Designing a minibinder against a Telluria group cytoplasmic protein

The surface covered on this target, a cytoplasmic protein from the Telluria group, runs across neighboring helices and onto a loop at the end of the chain. It mixes hydrophobic side chains and glycines with charged residues. The binder is a helical protein of 94 residues.

Target sequence: MKTEVAQELSNQLSDILGQLDNSVRLVMENCKEEEFHSFREGIGKVMGALVLDVMEPLYATNPEVKPADYA

Starting binder: MKKKTKEELEKEIRETRKKFLKVVEQLLEVIEENGDEPLAKLLKEAAEKDNYIIVVAIYYVAEEIYEVSEDIGKKLNAYGFRLKELRKELKKAQ

The predicted pose of the binder on its target:
């Protein structure tokens, strides 16, 4: 993978992760506890898989594009 | 109507971060008790870098696999969202 492509993927994936977190916040602040619990559970599976199965492998093979404030 | 000063915001950030990190320690204990060294390392690194979104994602991974209290997840969400807002306000105050 070219570094330019890896950098663009890192940017897109970081943005996607942030938007998923924003959606959890939206439901937490505006919905019933039961709706929040259900929605957070679903989005949580997506966020966990995104970090562990996509972002971690990307940074393992392209460490130079890993953001400084990433783990 | 009185706006918070830079110093007041910095204090609130420090106090909220301390509460957040105490909850991270609870999560880390569960992960370490289950022997998941890779996940524990990732959590420590994310917490050190103040990447609250990655910390929350690690909670979601651990909750799916291990018995992790839902109270931990709710606290991580609440403190993480508050830190994001406080830091946004701090930038406006500069």
């Amino acid at each position: 993978m070219k570094t330019e492509v890896a950098q663009e993927l890192s940017n897109q994936l970081s943005d996607i992760l942030g938007q998923l977190d924003n959606s959890v916040r939206l439901v937490m602040e505006n919905c019933k506890e039961e709706e929040f619990h259900s929605f957070r559970e679903g989005i949580g599976k997506v966020m966990g898989a995104l970090v562990l199965d996509v972002m971690e492998p990307l940074y393992a093979t392209n460490p130079e594009v890993k953001p400084a404030d990433y783990a | 109507m009185k706006k918070k000063t830079k110093e007041e915001l910095e204090k609130e950030i420090r106090e909220t971060r301390k509460k957040f990190l105490k909850v991270v320690e609870q999560l880390l204990e569960v992960i370490e008790e289950n022997g998941d060294e890779p996940l524990a390392k990732l959590l420590k690194e994310a917490a050190e870098k103040d990447n609250y979104i990655i910390v929350v994602a690690i909670y979601y991974v651990a909750e799916e696999i291990y018995e992790v209290s839902e109270d931990i997840g709710k606290k991580l969400n609440a403190y993480g969202f508050r830190l994001k807002e406080l830091r946004k306000e701090l930038k406006k105050a500069q």

All structures and effects on binding here are computed, so treat them as plausible guesses rather than measurements. Each step applies mutations to the binder, beginning from the best design so far.

1. N51M replaces a binder loop asparagine that hydrogen-bonds to the backbone of target Asp69. The mutation is predicted to weaken binding greatly and is dropped. Methionine rests against target Ala68 and Tyr70, but that packing apparently cannot replace the hydrogen bond.

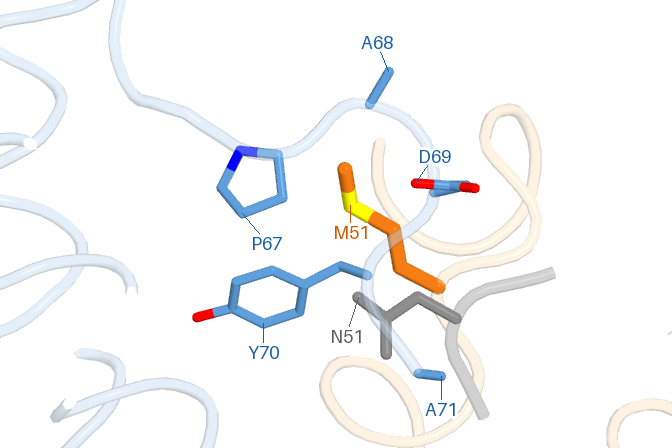
N51M, with the old side chain gray, the new one orange and target residues Pro67 through Ala71 blue. Throughout, dashed lines are the polar contacts of just the one model drawn; the text counts only contacts that most of the models share.

2. L42F and F81L change a leucine touching target Glu56 and a phenylalanine lying across target Asp21, Val24, Arg25 and Met28. The modelled interface is likely worse, so neither stays. Binder Phe42 adds target Val51, Tyr70 and Ala71, while Leu81 retains only Met28. Lost ring coverage may outweigh the gain, though the effects are not separated.

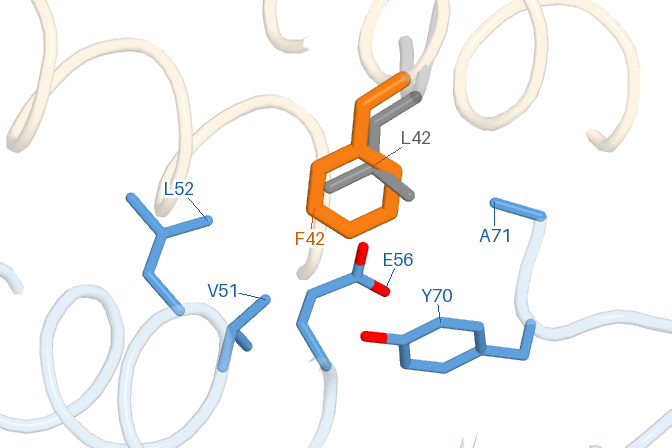
L42F beside target Val51, Glu56, Tyr70 and Ala71.

3. F81I alone removes that same ring from the patch around target Val24. This hurts predicted binding and is discarded. Isoleucine finds no lasting contact, suggesting that a shorter, branched side chain cannot span the patch.

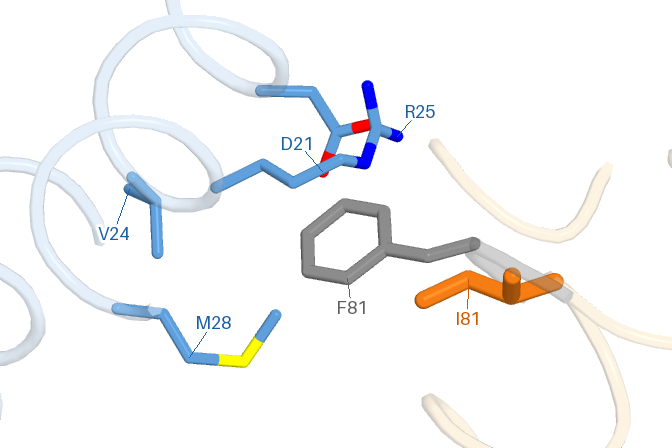
F81I with target Asp21, Val24, Arg25 and Met28.

4. K49E reverses the charge of a lysine lying against target Asp69. Binding is expected to weaken sharply, so lysine stays. The binder shifts, the glutamate only grazes target Lys66, and binder Asn51 loses its hydrogen bond. Repulsion from Asp69 is a plausible cause.

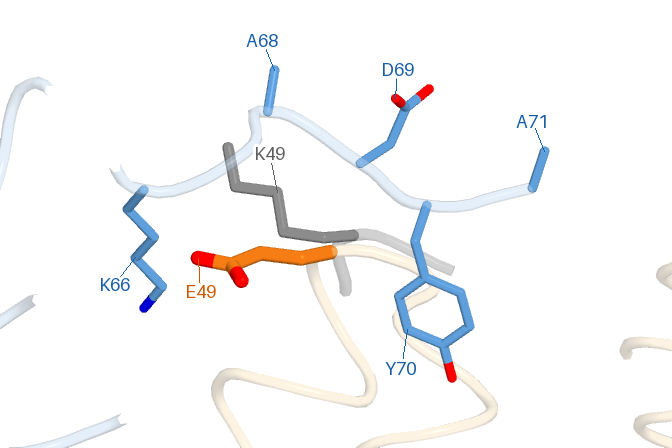
K49E near target Lys66, Asp69 and Ala71.

5. E85W replaces a glutamate that leans on target Arg25 and forms a salt bridge with it. The computed interface is likely far worse, and glutamate is retained. The binder can no longer be placed reliably, perhaps because of the lost charge pair, the added bulk or both.

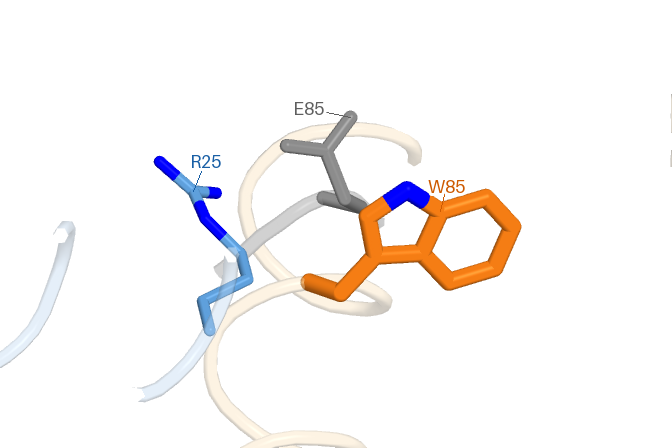
E85W and target Arg25.

6. Y59W enlarges a tyrosine that just brushes target Arg40, and E64D shortens a glutamate resting on target Lys45. Together they hurt modelled binding and are set aside. The tryptophan now lies against Arg40, but the aspartate scarcely reaches Lys45, possibly an unfavorable trade.

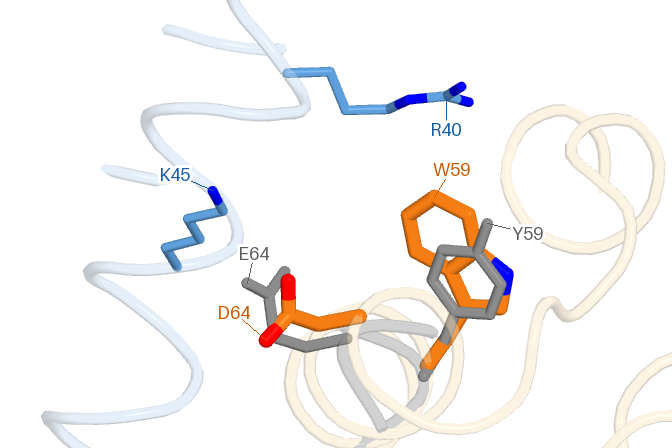
Y59W and E64D with target Arg40 and Lys45.

7. S69D alters a loop serine with no regular target contact, while F81W enlarges the ring on target Asp21, Val24, Arg25 and Met28. The pair strengthens predicted binding, and both are carried forward. Tryptophan keeps that packing and hydrogen-bonds to Asp21, while the new aspartate has no steady partner. Target Arg40 trades its salt bridge with binder Glu70 for hydrogen bonds to binder Asn77 and the Gly73 backbone. The indole's hydrogen bond may contribute, though neither mutation is tested alone.

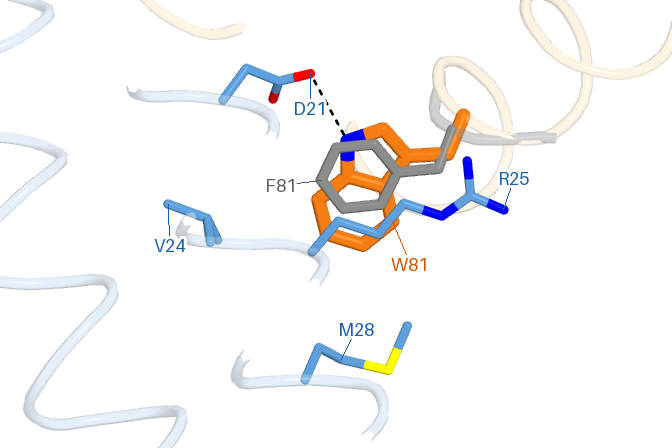
F81W among target Asp21, Val24, Arg25 and Met28.

8. Y60L removes a ring lying on target Arg40, Gly44 and Met47, and E85G removes the acid paired with target Arg25. The predicted interface is likely much worse than that of the best design so far, and both are dropped. No dependable binding arrangement emerges. Lost packing, lost charge and glycine's tendency to loosen helices could all matter.

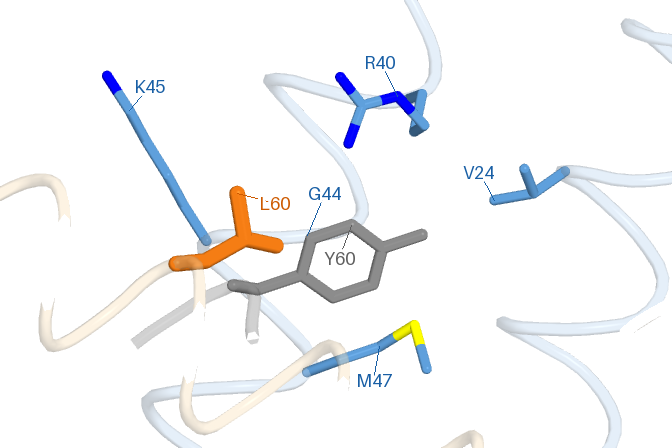
Y60L beside target Arg40, Gly44 and Met47.

9. I53T puts a polar side chain where isoleucine meets target Leu17 and Asp21, while W81F removes the indole bonded to Asp21. Computed binding suffers, so neither is kept. Both positions keep their packing partners, but Asp21 loses its hydrogen bonds to binder residues 81 and 52. That loss, or threonine's smaller hydrophobic surface, may be responsible.

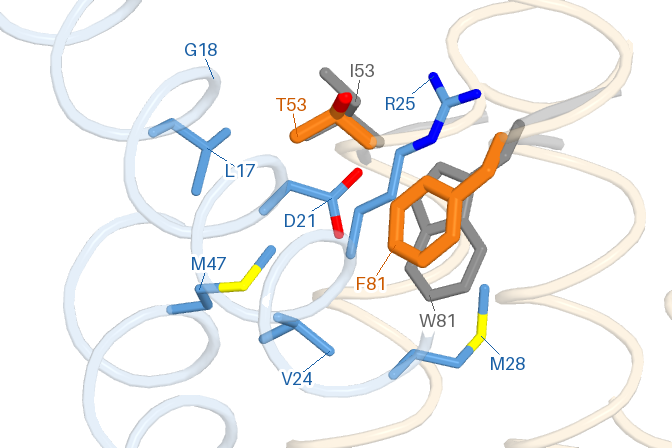
I53T and W81F with target Leu17, Asp21, Val24 and Met28.

10. Y60F takes the hydroxyl off the ring touching target Arg40, Gly44 and Met47. It is predicted to strengthen binding and joins the best design so far. Phenylalanine stays on Arg40 and Gly44 but leaves Met47, so the contacts do not explain the gain. Perhaps the hydroxyl is costly to bury.

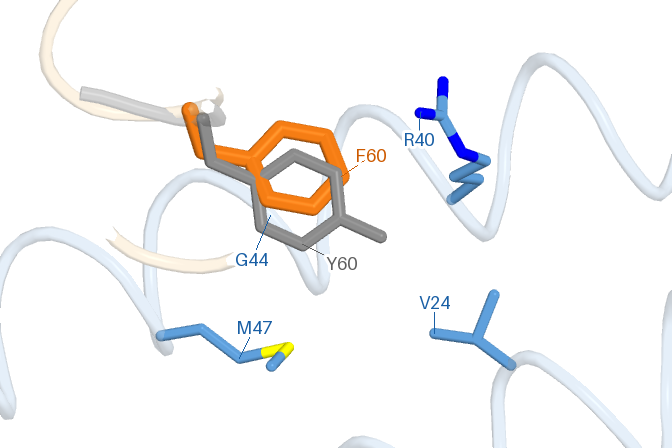
Y60F near target Val24, Arg40, Gly44 and Met47.

11. K6A changes a lysine with no persistent target contact, and E85D shortens the acid paired with target Arg25. The modelled interface is likely better, and both are adopted. Aspartate keeps the salt bridge without the packing, alanine makes no steady contact, and binder Asn51 now rests on target Tyr70. These small changes do not reveal which mutation helps.

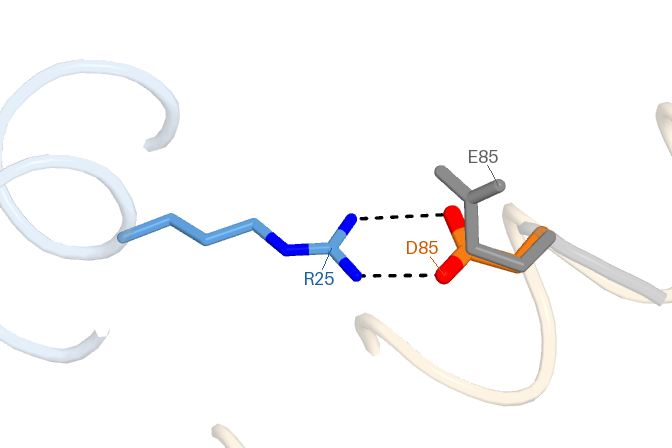
E85D and target Arg25.

12. I54V trims an isoleucine touching target Tyr70, and F60Y restores the hydroxyl to the ring on target Arg40 and Gly44. The combination hurts predicted binding and is dropped. Valine still meets Tyr70, and the ring regains target Met47. Given step 10, the hydroxyl could suffice as an explanation, leaving valine's effect unknown.

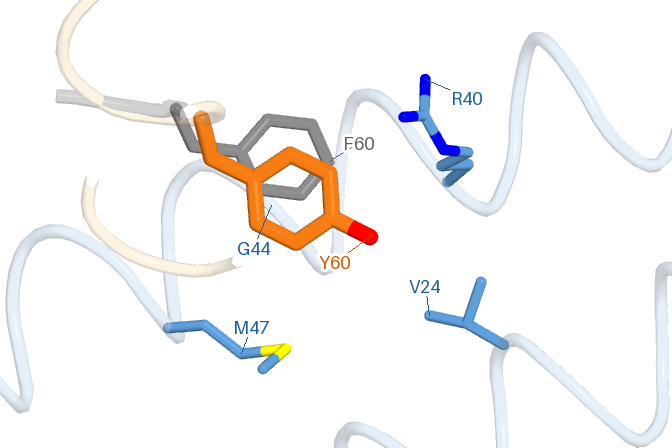
F60Y with target Val24, Arg40, Gly44 and Met47.

13. A57Y enlarges an alanine set against target Met47 and Val51, while E70S replaces a glutamate hydrogen-bonded to target His37. Modelled binding weakens greatly, and neither stays. The binder moves, with the tyrosine on target Lys45, Gly48 and Leu52, the serine skimming target Arg40, and contacts to the target's end loop lost. The ring probably does not fit the alanine's space, though the missing His37 bond may also count.

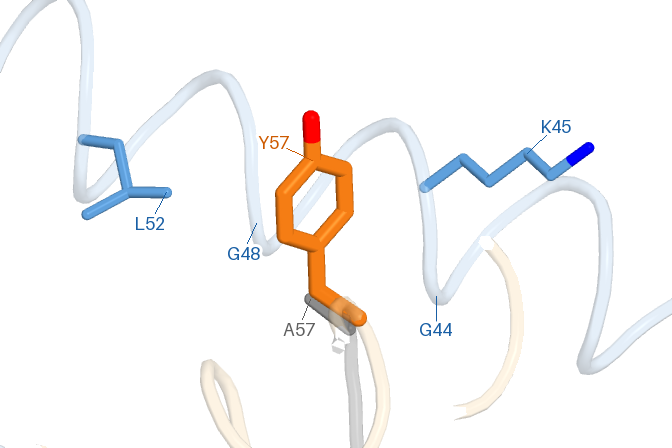
A57Y with target Gly44, Lys45, Gly48 and Leu52, the old binder superimposed on the new pose.

14. F60E swaps the ring on target Arg40 and Gly44 for an acid, and D85Q neutralizes the partner of target Arg25. The computed interface is likely far worse, so both are discarded. The binder's placement becomes uncertain, plausibly because ring packing and a salt bridge disappear together.

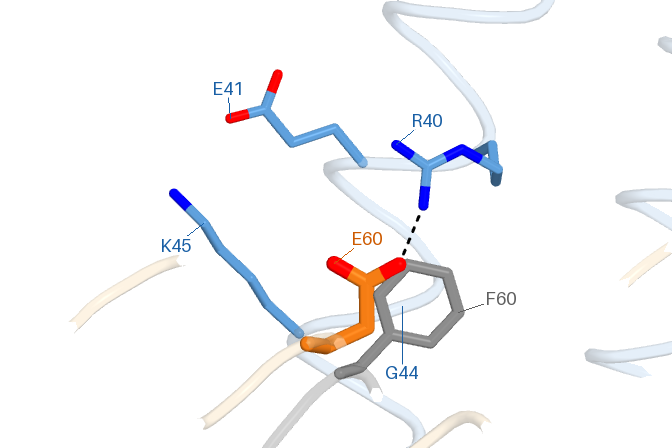
F60E near target Arg40, Glu41, Gly44 and Lys45.

15. N51E replaces the asparagine now bonded to the backbone of target Asp69 and Tyr70, and V61L enlarges a valine on target Gly48 and Leu52. They hurt predicted binding severely and are not kept. In a shifted pose, the glutamate pairs with target Lys66 and the leucine retains only Leu52. Glutamate cannot donate hydrogen bonds as an amide does, which may matter, as may leucine's bulk.

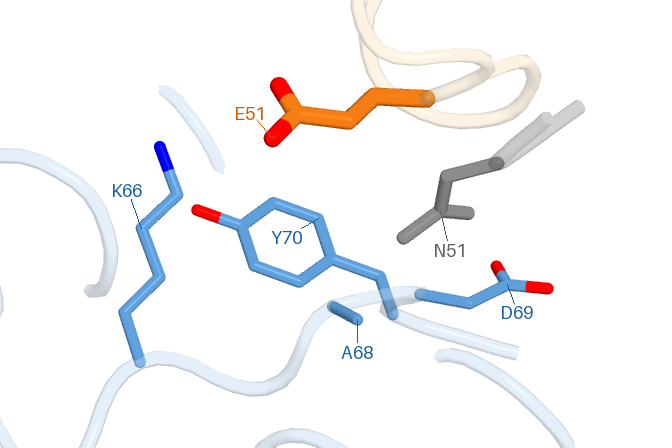
N51E beside target Lys66, Ala68, Asp69 and Tyr70.

16. I54L reshapes the side chain on target Tyr70, while F60M replaces the ring on target Arg40 and Gly44. Binding is expected to weaken greatly, so both are dropped. Those contacts persist and leucine adds target Val51, although binder Lys49 leaves target Ala71. The contacts hardly explain so large a decline.

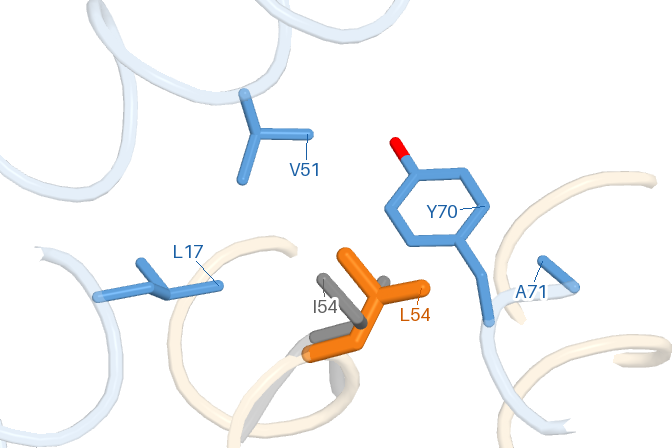
I54L among target Leu17, Val51, Tyr70 and Ala71.

17. E45L changes a glutamate touching target Ala71, and N51M again replaces the asparagine that holds the target's loop backbone. The predicted interface is likely much worse, and neither is retained. Leucine finds no stable partner, while methionine meets target Pro67 and Tyr70 without hydrogen bonding. As in step 1, losing the amide could be enough.

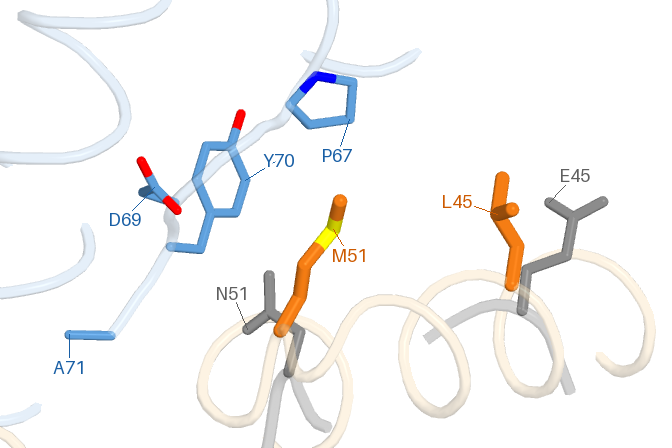
E45L and N51M with target Pro67, Asp69, Tyr70 and Ala71.

The best design overall comes from step 11 and carries K6A, Y60F, S69D, F81W and E85D. It is predicted to bind far better than the starting binder, with a confidently modelled interface.

Final binder: MKKKTAEELEKEIRETRKKFLKVVEQLLEVIEENGDEPLAKLLKEAAEKDNYIIVVAIYFVAEEIYEVDEDIGKKLNAYGWRLKDLRKELKKAQ

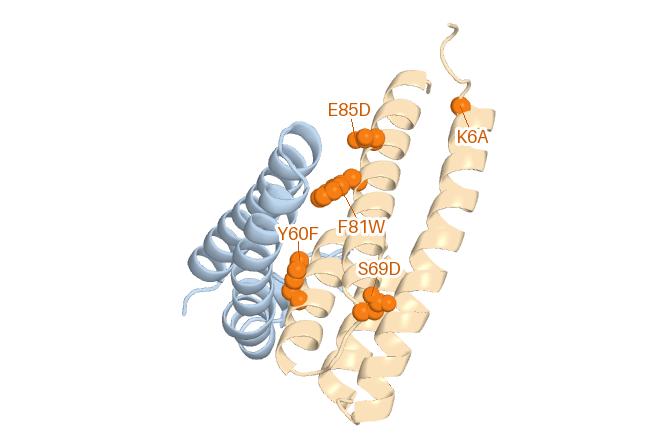
The final complex, with the target pale blue, the binder pale orange and side chains that differ from the start as orange spheres.

On this target, the predictions favor a broad aromatic at binder position 81, covering target Val24, Arg25 and Met28, with tryptophan also bonding to Asp21. They favor phenylalanine over tyrosine at binder position 60, against target Arg40 and Gly44, and an acid at 85 facing target Arg25. At the target's end loop, they favor binder Asn51 for hydrogen bonds to the backbone and binder Lys49 beside target Asp69.

Between these sites, binder Ile53, Ile54, Ala57 and Val61 supply hydrophobic packing and seem worth preserving, although each is changed only alongside another mutation. The predictions argue against aliphatic replacements at 81, negative charge at 49, and loss of the amide at 51 or the acid at 85. Less certainly, they also argue against a bulky side chain at 57.